Shaping a minibinder for the bacterial ribonuclease P protein

A surface rich in arginine and lysine poses an awkward chemical problem: its long, charged side chains are comfortable in water, so a binder must compensate for any water it displaces. The target here, the protein component of bacterial ribonuclease P, presents such a surface.

Target sequence: MASAPARRRLAVCASCSAAAPRGGSGCQPDFSPVTIGRLKKRADFLRLSRSRVRTAAKGLVLQAAPMPAAPTPLDERGRPDMRVGFTASKKVGNAVRRNRAKRRLRALAADVLRQRAEPGHDYVLIARAATVERDYATLADDLRFSLKRIGLLRQGADA

Starting minibinder, 78 residues: PNLEEFVEEFPDARPLKPVIKMMSPGDQQRAINYGSRIMNGEEDDDEWEIFMIIIDFAYNGDYDTAKELLLELIPDDQ

Computed backbone of the complex, before any changes:
Amino acid sequence: MASAPARRRLAVCASCSAAAPRGGSGCQPDFSPVTIGRLKKRADFLRLSRSRVRTAAKGLVLQAAPMPAAPTPLDERGRPDMRVGFTASKKVGNAVRRNRAKRRLRALAADVLRQRAEPGHDYVLIARAATVERDYATLADDLRFSLKRIGLLRQGADA
Amino acid sequence: PNLEEFVEEFPDARPLKPVIKMMSPGDQQRAINYGSRIMNGEEDDDEWEIFMIIIDFAYNGDYDTAKELLLELIPDDQ
């Protein structure tokens, strides 16, 4: 009972290093993680007003603009690949409902923007009345559609 | 204040002039009153941020979207 299972496939893989080169070309999302920073400064929101594209969907409003150039190389070293802001008015509801809307938008950023949004941009996700209770998969579709409409859906995604 | 006085006092909100004119007279006055409070810093940062975004839709000529979002922002009873 001392013998291990047959390892013929593993031994062949070890001798067939040529099979590995195929997997590392062109597009490498697994090896190029996108970092997401937060937009929290009023100046950043004002800057977006002059240079941005925008679109409205049932579940959210999306705005985007290119990130401003970093003032020094050190700033670029700590700079995220994109920044995201989240906004919900009192008209969405009470504080509990506004916080729920913002949590849902933060989840969308993690699930959708990281994978599908063009880097090098600042994004703002704005809650609408429907944001709190709209089906999450449908909210994700709203965001993907919004990115496509403003031309910032990443290449190699849904063309 | 009326619409002209509002945009003269707050020039950054001037793109909203055609948008507000598309509203009912009651909604126009509510939007002007609320916009004045926002521009005077009397509302929270979230409301201010959304108001700026609405102005940007208007600045870029998307009056229908700006109107829809502005009506969603203004209080029903102000």

All structures and changes in binding described here are computed, and none has been checked by experiment. Each mutant is made from the best design so far, called the baseline, and compared with it. Replacements are always in the binder.

What happens when L71V and E72D shorten two side chains in helix 5? The predicted effect is negative, and the starting design remains the baseline. Neither design can be placed reliably on the target, so contacts cannot explain the difference.

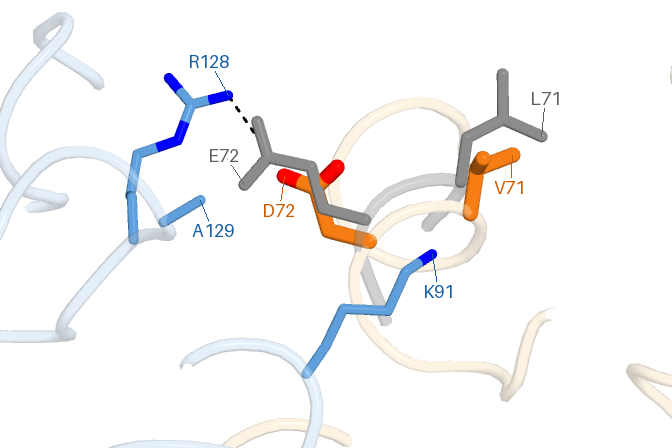
L71V and E72D are shown near target K91, R128 and A129, with old side chains gray, new ones orange and target residues blue. These views use one predicted model apiece and draw its polar contacts as dashes; the text goes by what most predictions agree on, which may be fewer bonds.

How does helix 4 respond to E47D with D56Y? Predicted binding is weaker. One acid is shortened and another becomes a bulky aromatic residue, but the binding geometry remains too uncertain to suggest a cause.

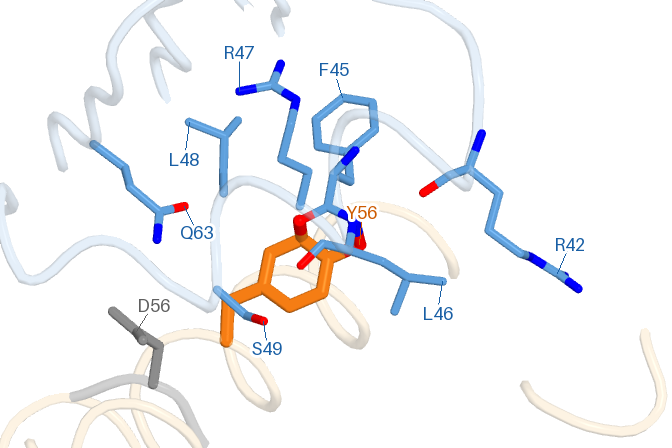
D56Y is shown with target residues including F45, L46, S49 and Q63.

What if E47D is paired with D56F instead? This pair is also predicted to be damaging, again without a dependable model of the complex. With or without tyrosine's hydroxyl, a ring at position 56 combined with E47D falls short of the baseline.

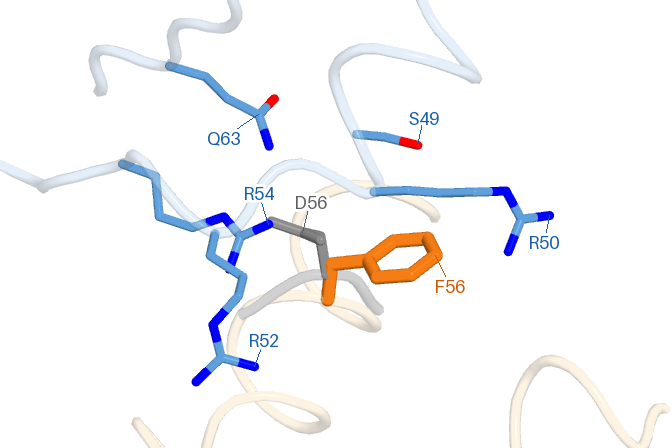
D56F is shown with target S49, R50, R52, R54 and Q63.

What follows from I53A and D56G, both in helix 4? Predicted binding is far stronger, and this mutant becomes the baseline. The binder now adopts a well-defined position, in which A53 lightly brushes target S49, R54, Q63 and I126, and the G56 backbone hydrogen-bonds to target R54. Smaller side chains plausibly let the helix approach the target's strands, although the two contributions cannot be separated.

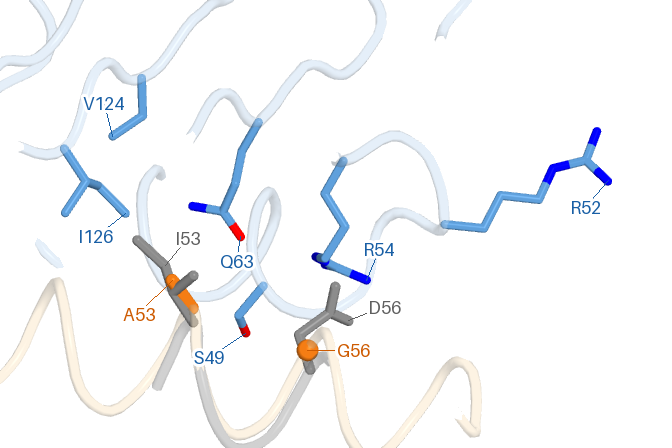
I53A and D56G are shown with target residues including S49, R54, Q63 and I126.

How do the helix 4 neighbors W48F and E49L fare? The predicted effect is strongly negative. In the baseline, W48 rests against target R42, F45 and L46, and E49 against target F45 and T87, whereas the mutant has no reliable placement. Leucine may be a poor partner for the threonine hydroxyl, but the ring at position 48 shrinks at the same time.

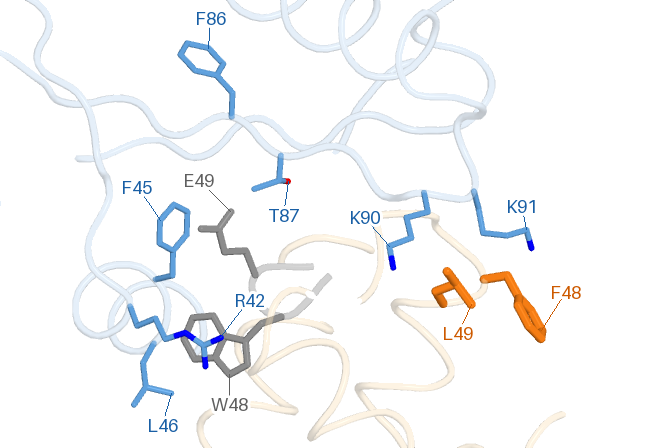
W48F and E49L are overlaid on the baseline's pose near target R42, F45, L46 and T87.

Does acid length matter in D12E, in helix 2, and E47D, in helix 4? The pair is predicted to be tolerated, leaving the baseline unchanged. Position 12 loses its salt bridge to target R50. D47 gives up packing against target S89 and K90, but keeps the hydrogen bond to that lysine's backbone and adds a salt bridge to its side chain. The gains and losses may cancel.

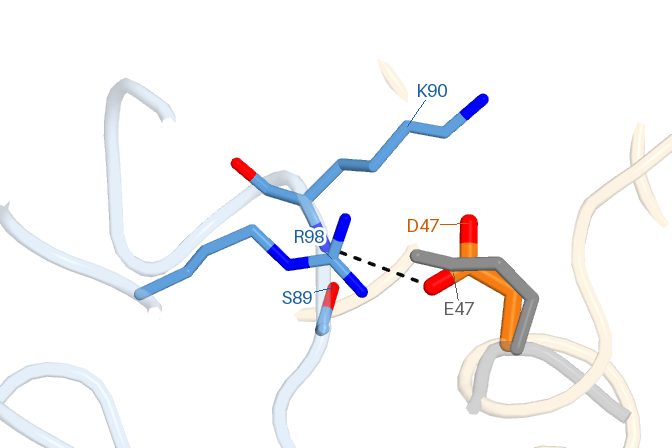
E47D is shown with target S89, K90 and R98.

What do M52Q and Y59R do in helix 4? Their predicted effect is positive, and both are carried forward. Q52 packs against target L46, which methionine only grazed. R59 hydrogen-bonds to the backbone of target S49, although it brings a like charge near target R50, which tyrosine lightly touched. The A53 backbone takes over hydrogen bonding to target R54 from G56 and N60. Together, the new contacts seem to outweigh any repulsion.

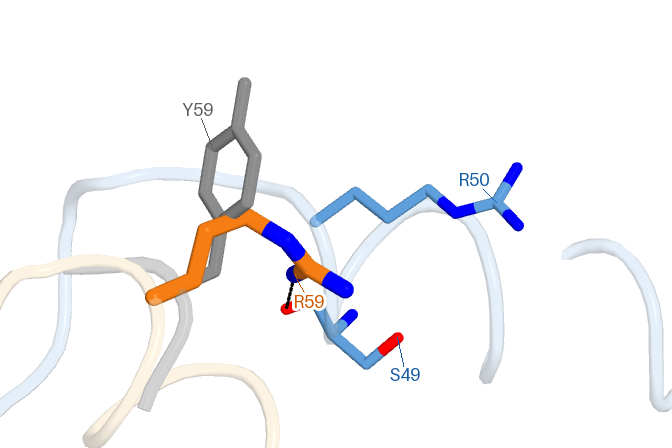
Y59R is shown with target S49 and R50.

What comes of L69K in helix 5 with I74Q in the following loop? Predicted binding is much weaker. L69 lies against target V61 and R128 in the baseline, and the I74 backbone hydrogen-bonds to target K91, but the mutant cannot be positioned with confidence. A lysine probably sits poorly between a hydrophobic valine and a positive arginine, though I74Q may contribute.

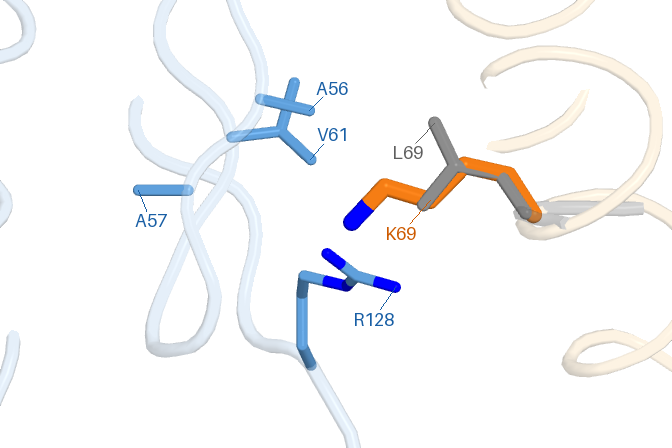
L69K is overlaid on the baseline's pose near target A56, A57, V61 and R128.

What if E49Q is combined with Q52M, which restores methionine in helix 4? The pair is predicted to be advantageous and gives the new baseline. Q49 keeps the packing against target F45 and T87 and adds a hydrogen bond to that threonine. M52 merely grazes target S49, giving up target L46, and the E72 backbone loses its bond to target K91. The amide, which can both donate and accept hydrogen bonds, is a plausible but unisolated source of the gain.

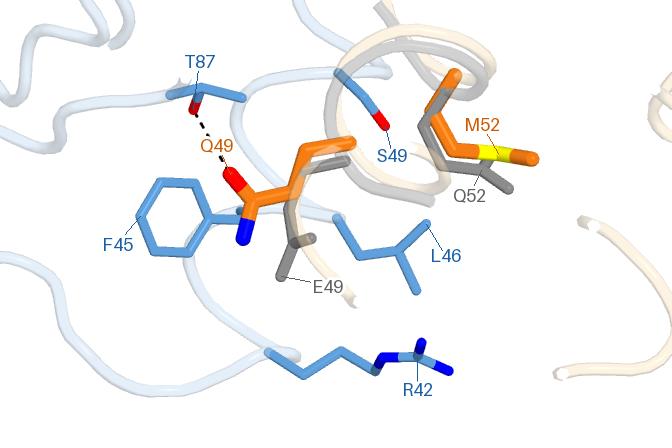
E49Q and Q52M are shown with target R42, F45, L46, S49 and T87.

How does the binder take D46N in helix 4 with L69G in helix 5? The predicted effect is strongly negative. D46 forms salt bridges with target R98 and K102 and hydrogen-bonds to the backbone of target A88. Neutral asparagine retains the local packing but trades those links for a hydrogen bond to target K102. Glycine loses leucine's contact with target V61 and R128, so both charge pairing and hydrophobic burial probably suffer.

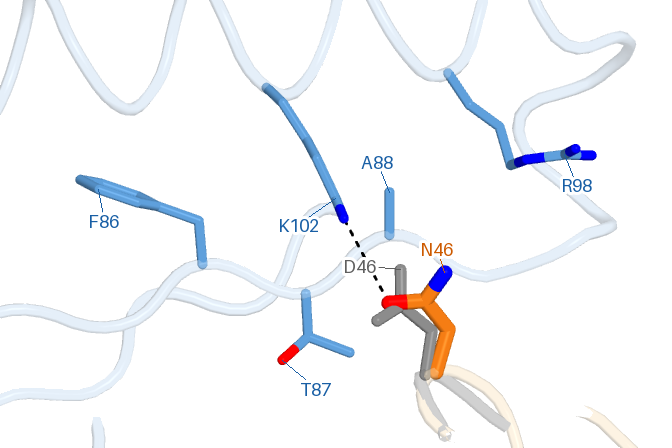
D46N is shown with target F86, T87, A88, R98 and K102.

What is the result of E47D beside W48Y in helix 4? Predicted binding is weaker. Tyrosine packs against target R42 and L46, as tryptophan does. D47 stops packing against target K90 but still bonds to its backbone and gains a hydrogen bond to target S89. The backbone bond to target R54 moves from A53 to G56. These modest shifts do not clearly explain the decline.

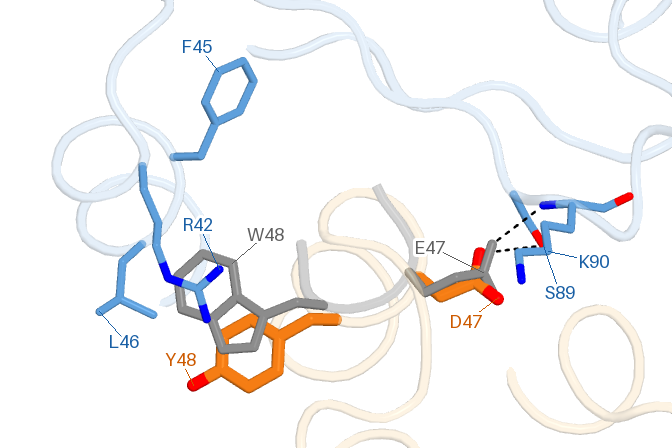
E47D and W48Y are shown with target R42, F45, L46, S89 and K90.

And what of D45E with W48F in the same helix? These replacements are predicted to be tolerated, but are not kept. E45 preserves the salt bridge to target R42 and adds packing there, while F48 still meets target R42 and L46. M52 gains contact with target L46 as Q49 loses its hydrogen bond. Tryptophan thus appears dispensable here, which casts suspicion on E49L in the earlier W48F mutant.

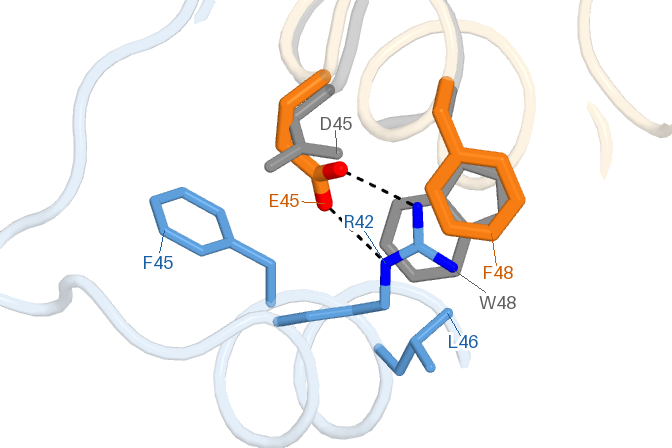
D45E and W48F are shown with target R42, F45 and L46.

What happens with the loop charge reversal E43R and the helix 5 replacement L73F? Predicted binding is about the same, so the baseline stands. Position 43 loses its salt bridge to target K90, and E47 also lets go of that lysine. However, F73 settles against target S89 and K91, which leucine hardly reached, and E72 gains contacts with target K91, R128 and A129. One region may be compensating for the other.

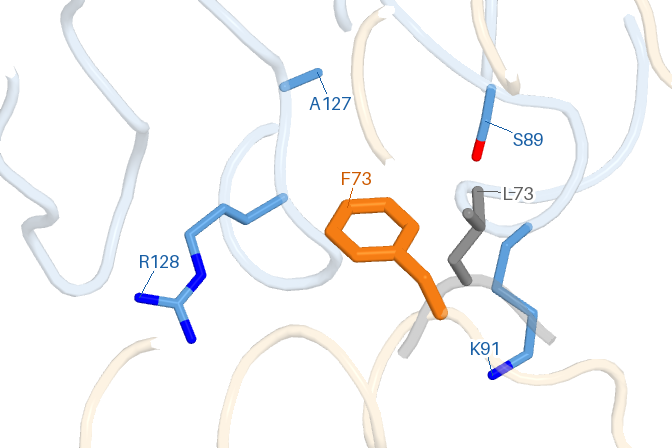
L73F is shown with target S89, K91, A127 and R128.

How do two loop replacements, E43Q and I74Y, compare with the baseline? They are predicted to be damaging. Q43 offers target K90 a hydrogen bond in place of a salt bridge. Y74 only skims target K91, losing the backbone hydrogen bond, and the D76 salt bridge to that lysine disappears too. A looser hold on both lysines is a likely explanation.

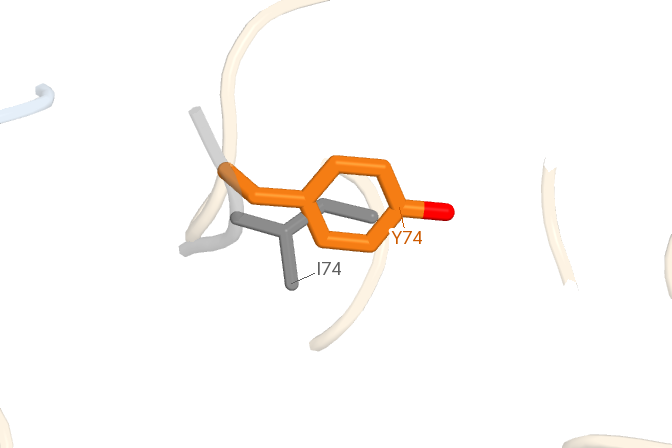
I74Y is shown with no target residue close enough to be drawn.

What does E43Y in the loop do alongside E72N in helix 5? Predicted binding is far weaker. Y43 leaves target K90 to pack against and hydrogen-bond with target R42, while N72 exchanges a salt bridge to target R128 for packing against target K91. D44 also loses its salt bridge to target R98. The new contacts apparently cannot make up for such a widespread loss of charge pairing.

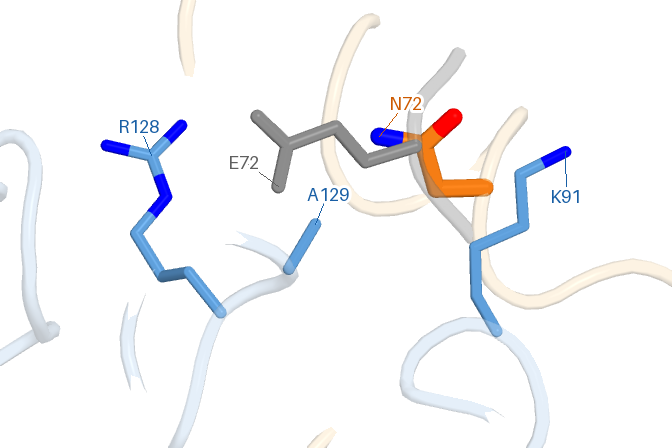
E72N is shown with target K91, R128 and A129.

How does helix 4 fare with Q49G and F57I? The predicted effect is strongly negative. Glycine loses the packing and hydrogen bond with target T87 and scarcely reaches target F45. F57 spans target R54, T55, A56 and V61, whereas isoleucine meets only the arginine. Both replacements reduce contact with the target, and either could account for much of the loss.

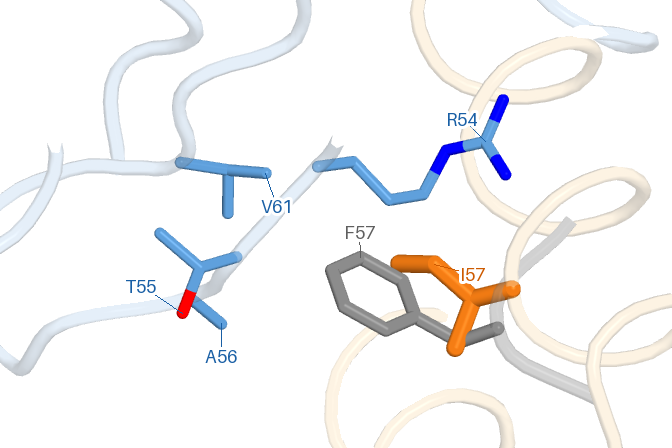
F57I is shown with target R54, T55, A56 and V61.

What about D46E and Q49H, a helical turn apart? Predicted binding is weaker. E46 keeps the salt bridges to target R98 and K102 but loses both packing and hydrogen bonding with target A88. H49 retains target F45 but not target T87, and the A53 bond to target R54 is lost. This region seems to need a precise fit as well as complementary charge.

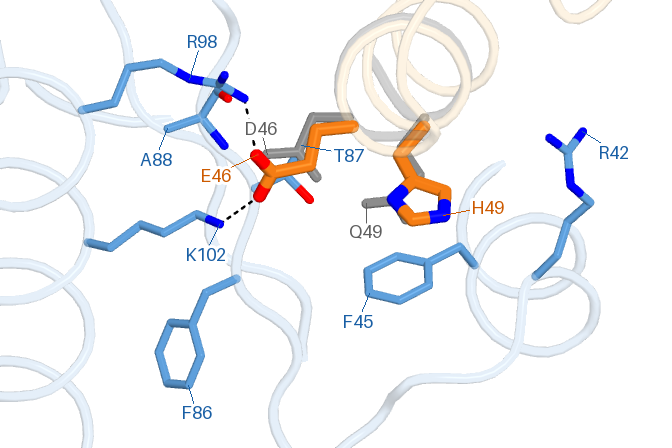
D46E and Q49H are shown with target residues including F45, T87, A88, R98 and K102.

Where do I50T and A53K, both in helix 4, leave the design? They are predicted to be severely damaging. In the baseline, I50 nestles against target T87, A88, S89 and I126, and the A53 backbone bonds to target R54. The mutant has no trustworthy binding geometry. Threonine offers less hydrophobic surface, and lysine may crowd the interface while repelling the arginine.

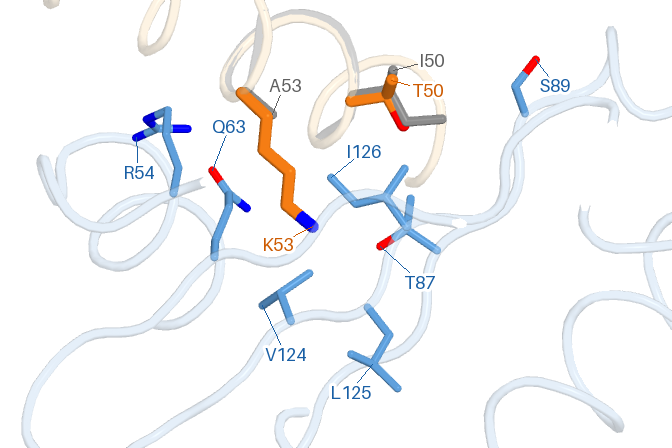
I50T and A53K are overlaid on the baseline's pose near target R54, Q63, T87, S89 and I126.

What results from F57D in helix 4 with T65F in helix 5? The predicted effect is strongly negative. D57 gains a salt bridge to target R54 but abandons target T55, A56 and V61. F65 packs against target R54 and A56, where threonine only brushed the alanine. Meanwhile, Q49 loses its hydrogen bond and I50 its contact with target A88. The added interactions appear unable to substitute for a broad ring at position 57.

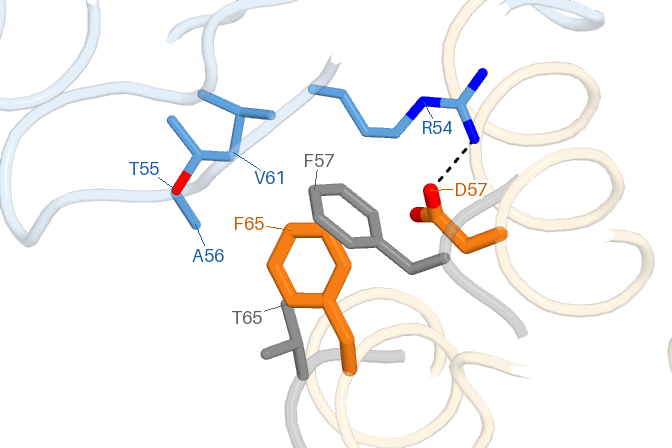
F57D and T65F are shown with target R54, T55, A56 and V61.

The best design overall carries E49Q, I53A, D56G and Y59R, and its predicted binding is far stronger than that of the start.

Final sequence: PNLEEFVEEFPDARPLKPVIKMMSPGDQQRAINYGSRIMNGEEDDDEWQIFMAIIGFARNGDYDTAKELLLELIPDDQ

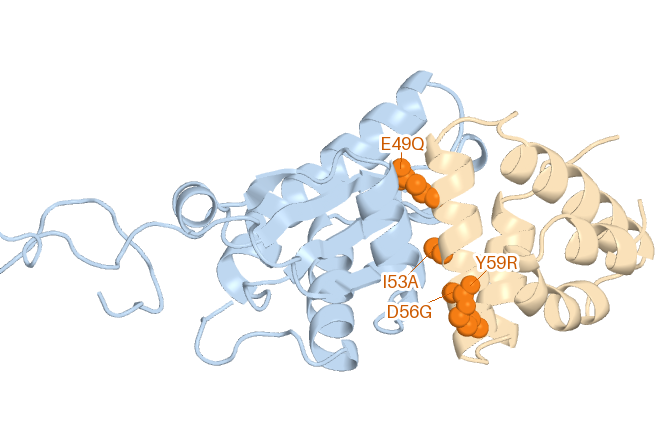
The whole final complex shows the target in pale blue and the binder in pale orange, with side chains that differ from the start as orange spheres.

The predictions favor a closely fitting helix 4 flanked by acids. Binder E43, D44 and D45 pair with target K90, R98 and R42, respectively, while E68 and E72 pair with target R128, and D76 with target K91. Aspartate suits position 46, where it reaches target R98, K102 and the A88 backbone together.

For packing, the favored binder residues are tryptophan or phenylalanine at 48, a hydrogen-bonding glutamine at 49, isoleucine at 50, phenylalanine at 57 and leucine at 69. Small residues are preferred at 53 and 56, and arginine at 59 can reach the target's backbone. Because the replacements come in pairs, these individual preferences are inferences. The predictions argue against bulk at 53 or 56, against smaller or polar residues at 50, 57 and 69, and against giving up several salt bridges at once.